Interviewer: What surface of the target does this binder cover?

Designer: An exposed strand and the neighboring helix of pyridoxine 5'-phosphate synthase from Enterobacteriaceae. The 92-residue minibinder pairs its first strand with that strand and lays its first helix alongside. All structures and binding effects here are computed estimates, untested by experiment.

Interviewer: The target sequence is: MRILRQTLHTRMNLEMAVTEEMLAIAVETRPHFCCLVPEKRQEVTTEGGLDVAGQRDKMRDACSRLAAAGIQVSLFIDADEAQINAAAEVGAPFIEIHTGCYANAKTDAEQSKELARIASAATLAVRLGLKVNAGHGSDLP

The starting binder is: GSPFRLTYFSEDRRIVLSREGDTRYLLELYRDGDDDEPAYVRRLDMENPEDRRVVKAFRSLSRRLHGEFRKLPDSELVEYAERLFRELEEAD

Backbone model:
């Protein structure tokens, strides 16, 4: 699911790594919406989402700085309870649920399991007060 | 380089600035229905002053959308973005 399709009124969207350089650029650029994505193996889960649970202080700082600049922030994370709980804890207003496992499923059984995981993750996110940006199954870069 | 992808989104087109390396960027224009292939591609390098100006111009559009242009109809914002894009092409 491309981030652009998740908010119809958004005119400028930035997808970025969570680094000091990129945060400085984002604050200067002031897009309407910003999606934080992993850059390297240490920042990514085995499924391909951003590892928020392993980097809470860093993500909290990033979310706070971007919000202060008037930017709406989304975290690109797995359909995983630990990551969703961490997303809420760090103060992100939005998440985008990584659908790679669903998209890559090779059997109907695998696909059904991954769809159930995504649905369960979305339900948890809503209960925690997060807004969920649904994907269209398209690959992100 | 670190992931960076800035997209200006309209009804019938997207303008995408993405990072390919430490100083290198890719500027693309996609038309609606042609999501697989851009209508225009330009590689930019921040070490080149003209390319740096293009990157900064596109970032400036983002700041304007937050401020001065937030009340404009979508059609005027799209026209503005497309005019800016043409001006960048002609600055060569």

Each mutant is compared with the parent, the best design so far. What does Asp35Glu do?

Designer: Predicted binding is essentially unchanged. Neither acidic side chain keeps a contact with the target from this binder loop, and the parent retains aspartate.

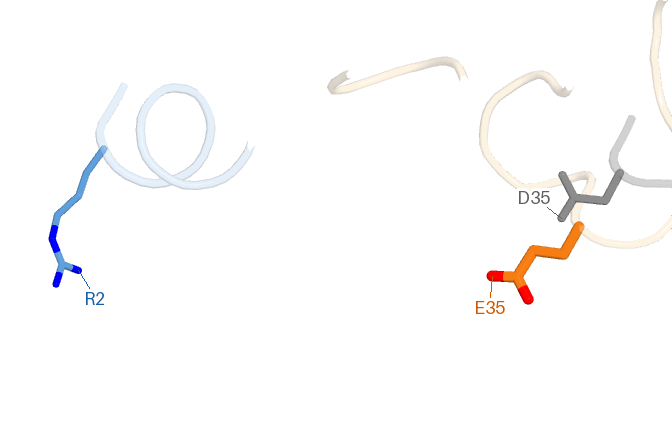
Asp35Glu near target Arg2, with the old side chain gray, the new one orange and target residues blue. These views use one predicted model apiece and draw its polar contacts as dashes; a bond that most other predictions lack is treated as absent in the text.

Interviewer: What about Arg59Ile, in the first helix?

Designer: It underperforms in silico. Arginine lies against target Ile25 and Thr29, whereas the mutant cannot be placed reliably. A shorter, branched side chain may lack the reach to cover that helix.

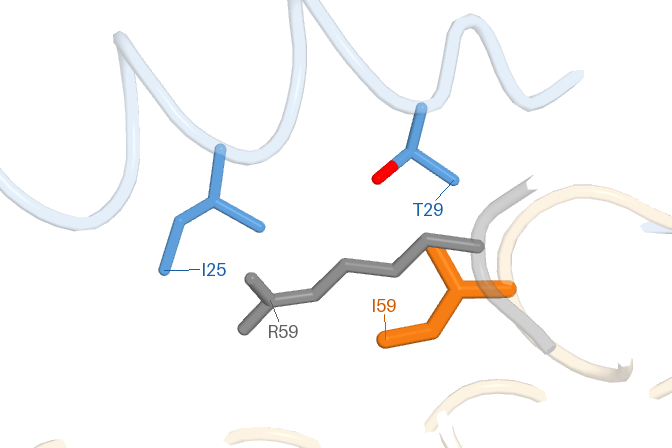
Arg59Ile beside target Ile25 and Thr29.

Interviewer: And Leu6Tyr, in the first strand?

Designer: Predicted binding is sharply reduced. Leucine nestles among target Met12, Leu14 and Thr29, and with tyrosine the docking becomes uncertain. This largely nonpolar site probably cannot accommodate a bigger ring tipped with a hydroxyl.

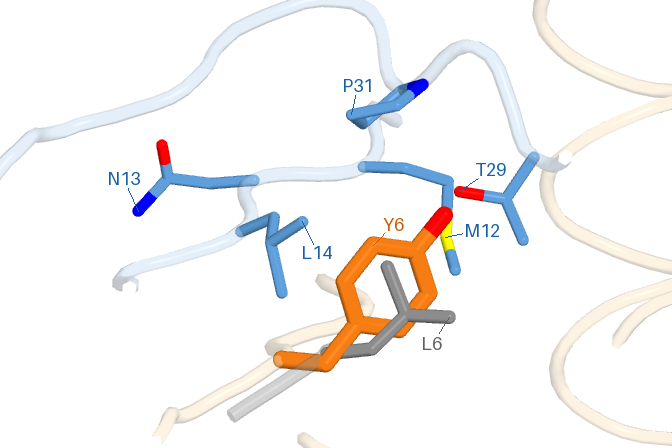
Leu6Tyr among target Met12, Leu14 and Thr29.

Interviewer: How does Tyr8Ile fare on the same strand?

Designer: The mutant is less likely to bind, by the model. Tyrosine rests on target Met12, and its flat ring may cover methionine better than isoleucine can. The mutant's placement is too uncertain to confirm that.

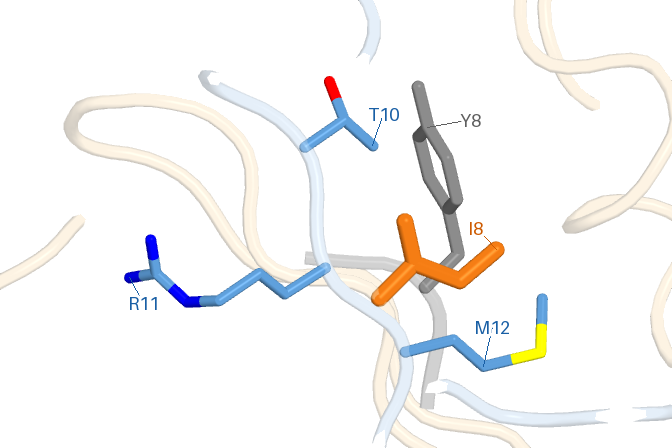
Tyr8Ile with target Thr10, Arg11 and Met12.

Interviewer: What happens with Gly21Pro, in a loop?

Designer: Predicted binding is improved, and this becomes the parent. Neither residue steadily touches the target. Elsewhere, binder Ser2 gains a backbone hydrogen bond to target Glu21, while binder Pro3 loses its backbone bond and packing with target Ala17. Proline may stiffen the loop, but the contacts offer no clear explanation.

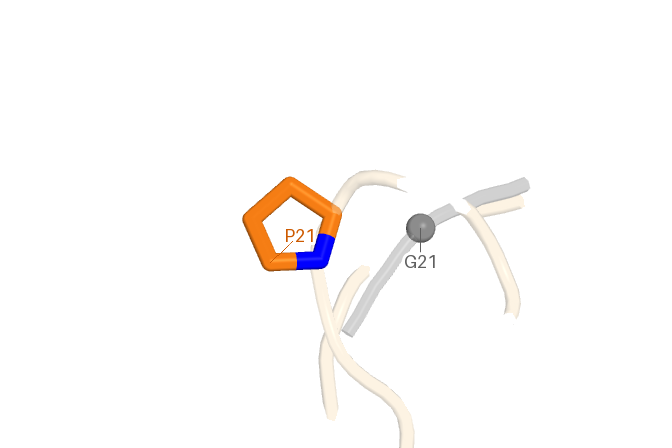
Gly21Pro, with no target residue close enough to be drawn.

Interviewer: And Gly1Asn, at the binder's tip?

Designer: It performs about like the parent in silico and is not kept. Asparagine leans on target Glu21, which glycine only grazes. Binder Arg59 also gains contact with target Ile25, while binder His66 loses a hydrogen bond to the backbone of target Pro31, so the changes may cancel.

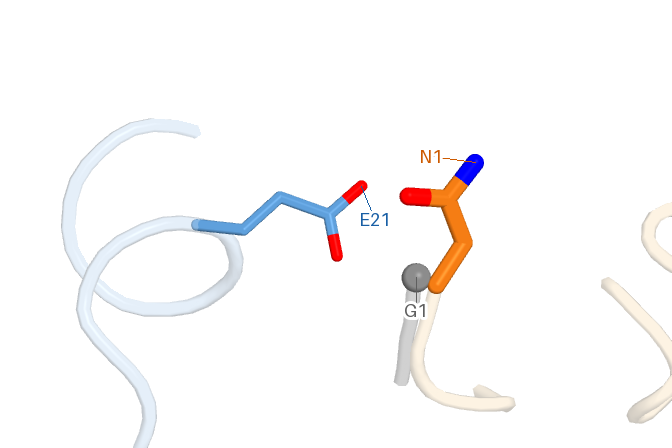
Gly1Asn next to target Glu21.

Interviewer: What does Leu6Ala do?

Designer: It is expected to reduce affinity, and no dependable complex emerges. Alanine's methyl group probably leaves a gap where leucine meets target Met12, Leu14 and Thr29. Together with the tyrosine result, this suggests a site sensitive to both too much and too little bulk.

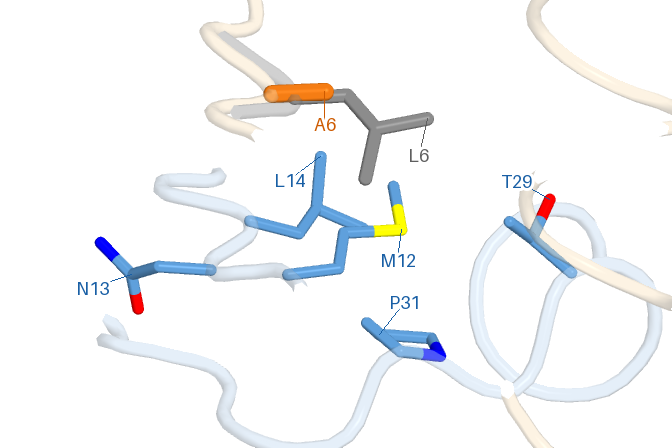
Leu6Ala facing target Met12, Leu14 and Thr29.

Interviewer: How about Ser62Trp, in the first helix?

Designer: Predicted binding is reduced. Serine sits against target Met12, but tryptophan finds no lasting contact. Binder Arg63 loses its backbone bond to target Thr29, and binder His66 loses its hydrogen bond and packing with target Arg30. The bulky ring may push this end of the helix away.

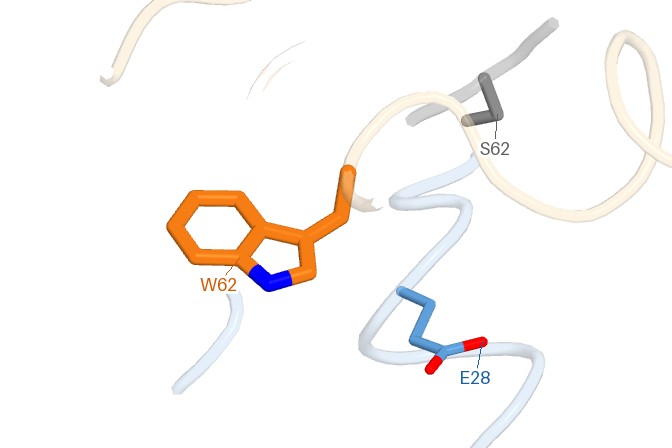
Ser62Trp near target Glu28, with the old binder laid onto the new pose.

Interviewer: What comes of Ser2Met together with Leu65Tyr?

Designer: The pair underperforms badly in silico, with no trustworthy docking. In the parent, loop residue Ser2 hydrogen-bonds to target Glu39, bonds through its backbone to target Glu21 and touches target Met22. Leu65, on the binder helix, just brushes target His32. Methionine lacks serine's hydroxyl and tyrosine adds bulk, but their effects cannot be separated.

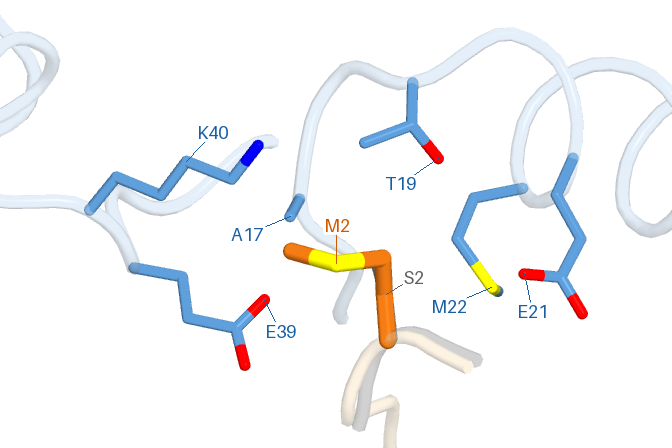
Ser2Met with nearby target residues including Glu21, Met22 and Glu39.

Interviewer: And Glu11Pro with Pro49Leu, both in loops?

Designer: This mutant outperforms the parent in silico, so both mutations carry forward. Binder Pro11 meets target Gln6, whereas the glutamate has no regular partner. Position 49 makes no steady contact either way. The added contact just past the binder's first strand may help, though neither mutation can be credited alone.

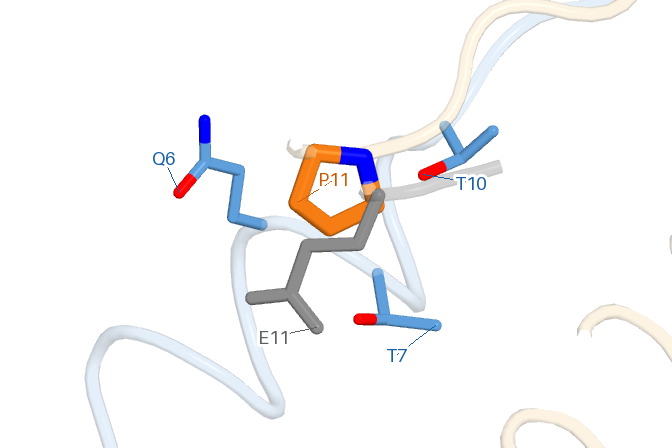
Glu11Pro near target Gln6, Thr7 and Thr10.

Interviewer: What does Leu6Tyr do in this parent?

Designer: By the model, it is much less likely to bind. Leucine's fit against target Met12, Leu14 and Thr29 again gives way to an uncertain complex. The loop mutations apparently do nothing to make room for tyrosine.

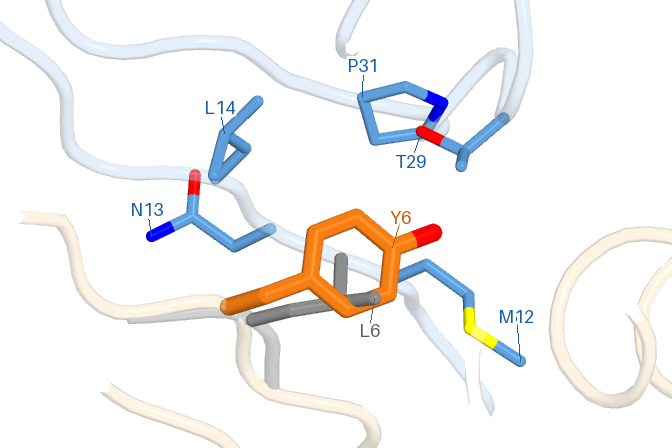
Leu6Tyr with target Met12, Asn13, Leu14, Thr29 and Pro31.

Interviewer: And Phe9Leu, farther along the strand?

Designer: Predicted binding is reduced. Both residues form a backbone hydrogen bond with target Arg11 and lie against it, so the contacts alone do not explain the drop. An aromatic face may suit arginine's long, flat-ended side chain better than leucine does.

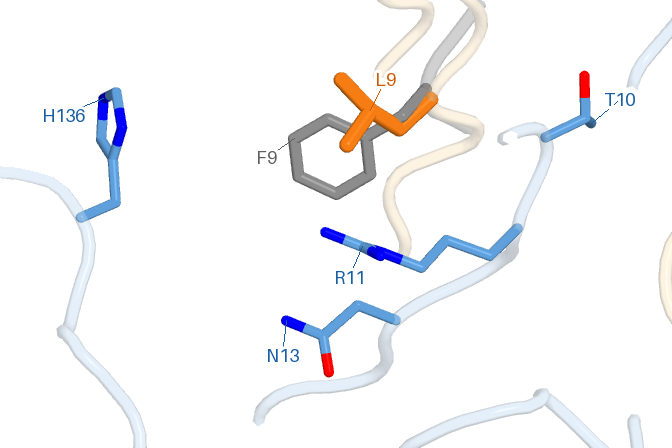
Phe9Leu beside target Thr10, Arg11, Asn13 and His136.

Interviewer: What about Asp51Val, in the first helix?

Designer: It is expected to enhance affinity greatly, and the mutant becomes the parent. Aspartate has no stable contact, while valine settles against target Ile25, a natural hydrophobic partner. The pose shifts too: binder Phe4 reaches target Met16, binder Tyr8 meets target Arg11, and binder Arg52 forms a salt bridge with target Glu28. In exchange, binder Ser2 lets go of target Glu21 and Met22, and binder Leu6 leaves target Thr29. The gain plausibly reflects this whole rearrangement as well as valine's own contact.

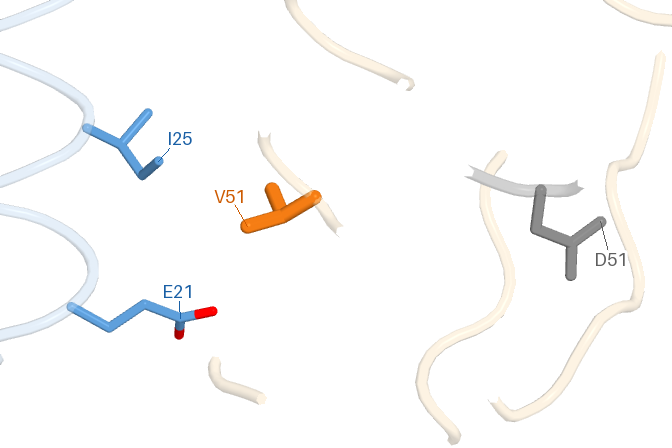
Asp51Val near target Glu21 and Ile25, with the old binder laid onto the new pose.

Interviewer: How do Arg5Tyr and Ser10Tyr fare together on the first strand?

Designer: They underperform in silico. Binder Tyr5 keeps arginine's backbone bond and packing with target Glu15, and binder Tyr10 rests on target Thr10, which serine only skims. However, binder Phe4 loses target Met16. That loss, or removing a positive charge beside the glutamate, could matter, but neither mutation is isolated.

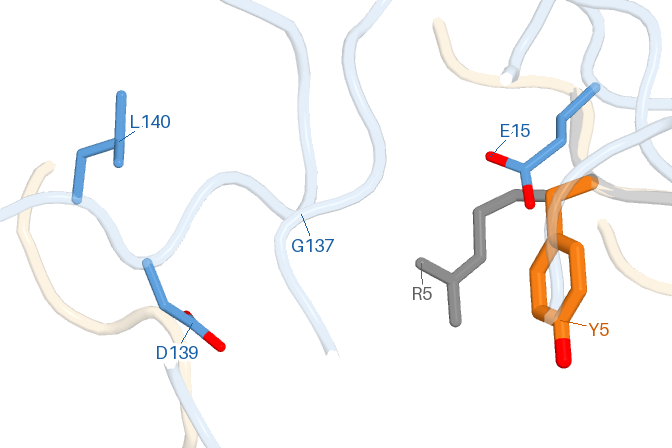
Arg5Tyr with target Glu15, Gly137, Asp139 and Leu140.

Interviewer: And Arg5Tyr with Thr7Leu?

Designer: Predicted binding is greatly reduced. The backbone bonds to target Glu15 and Asn13 persist, and binder Leu7 adds contact with that glutamate. Target Met12 loses binder Tyr8 and gains binder Arg59. Since the drop exceeds that of the previous pair, leucine may be a poor neighbor for these polar residues, at least alongside binder Tyr5.

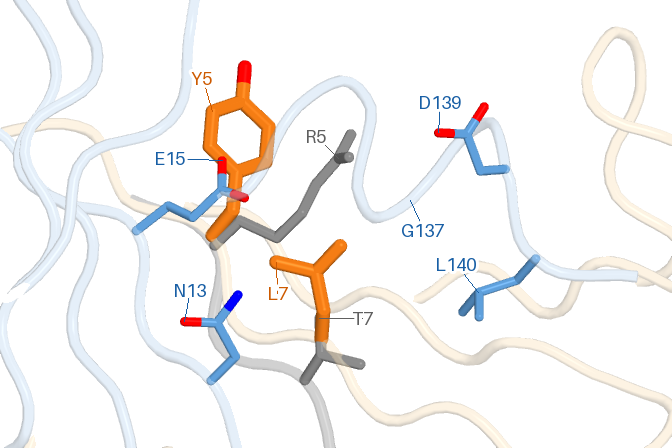
Arg5Tyr and Thr7Leu near target Asn13, Glu15 and Asp139.

Interviewer: What does Phe9Trp do?

Designer: Expected affinity stays about the same, so phenylalanine remains. Tryptophan preserves the backbone bond and packing with target Arg11, though it gives up contact with target Asn13. Set beside the leucine result, this suggests a preference for an aromatic ring.

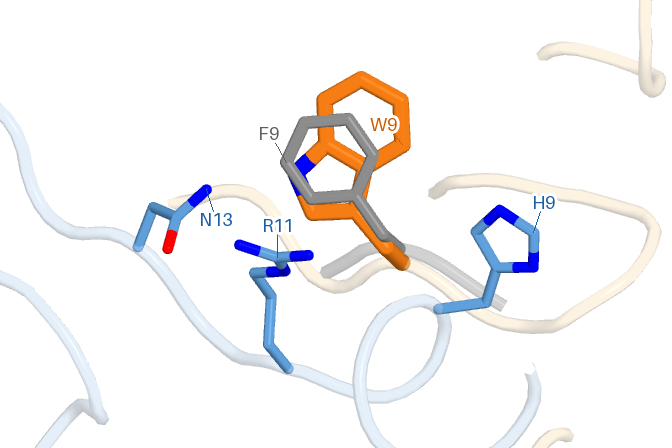
Phe9Trp beside target His9, Arg11 and Asn13.

Interviewer: What about Phe9Leu combined with Phe58Glu?

Designer: The model makes this mutant far less likely to bind, and cannot settle its position. In the parent, Phe9 lies on target Arg11 and Asn13, while Phe58 reaches from the binder helix to target Met12. Phe9Leu alone costs less in an earlier parent, so placing a charge against methionine probably adds a penalty.

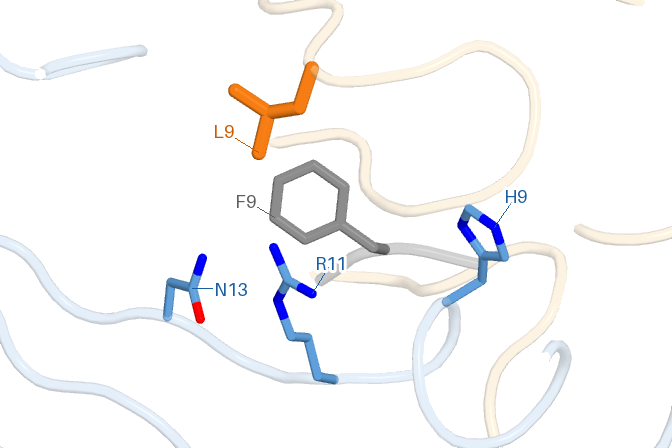
Phe9Leu near target His9, Arg11 and Asn13, with the mutant laid onto the parent's pose.

Interviewer: And Arg5Ile with Phe58Met?

Designer: Together they are expected to reduce affinity steeply. Binder Ile5 keeps the contacts with target Glu15, and binder Met58 still touches target Met12. Binder Ser2 and Arg59 gain target Met22 and Met12 respectively, while binder Pro3 and Phe4 lose target Glu39 and Met16. The missing charge, the missing ring or both may be responsible, since keeping a contact need not preserve its quality.

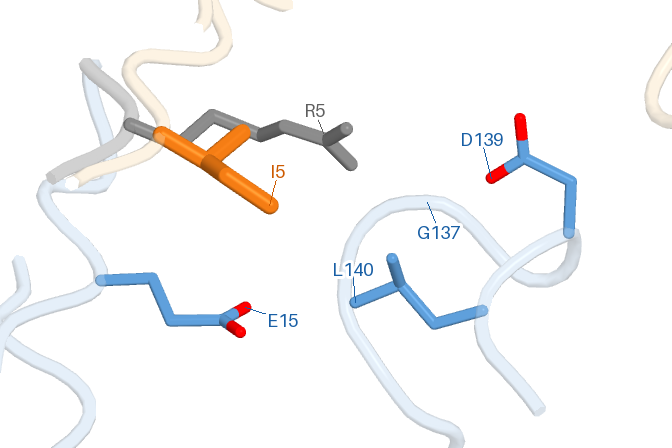
Arg5Ile with target Glu15, Gly137, Asp139 and Leu140.

Interviewer: Which design is best overall?

Designer: The one carrying Glu11Pro, Gly21Pro, Pro49Leu and Asp51Val. Its predicted binding is much improved over the start, and its interface is modeled with confidence. Its sequence is: GSPFRLTYFSPDRRIVLSREPDTRYLLELYRDGDDDEPAYVRRLDMENLEVRRVVKAFRSLSRRLHGEFRKLPDSELVEYAERLFRELEEAD

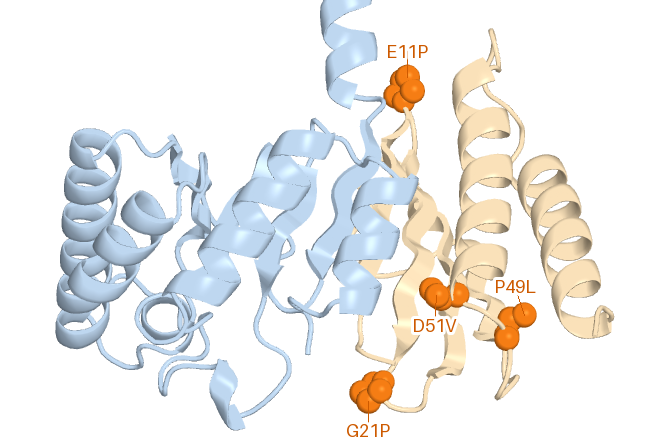
The final complex, with the target pale blue, the binder pale orange and side chains that differ from the start as orange spheres.

Interviewer: So what does this target want from a binder?

Designer: The predictions favor a paired strand, with binder positions 5, 7 and 9 bonded to the backbone of target Glu15, Asn13 and Arg11. Along that binder strand they favor leucine at 6 and aromatic rings at 8 and 9, with Phe4 covering target Leu14, Met16 and Met22. Binder Arg5, Thr7 and Phe58 look worth keeping, though that evidence comes from double mutants.

On the binder helix, they favor hydrophobic valine at 51 against target Ile25, with Arg52 pairing with target Glu28 and the long Arg59 reaching target Thr29. Prolines in the binder loops at 21, and possibly 11, appear helpful. They disfavor tyrosine or alanine at binder position 6, a bulky ring at 62 and, more tentatively, a negative charge against target Met12 or the loss of the positive charge beside target Glu15.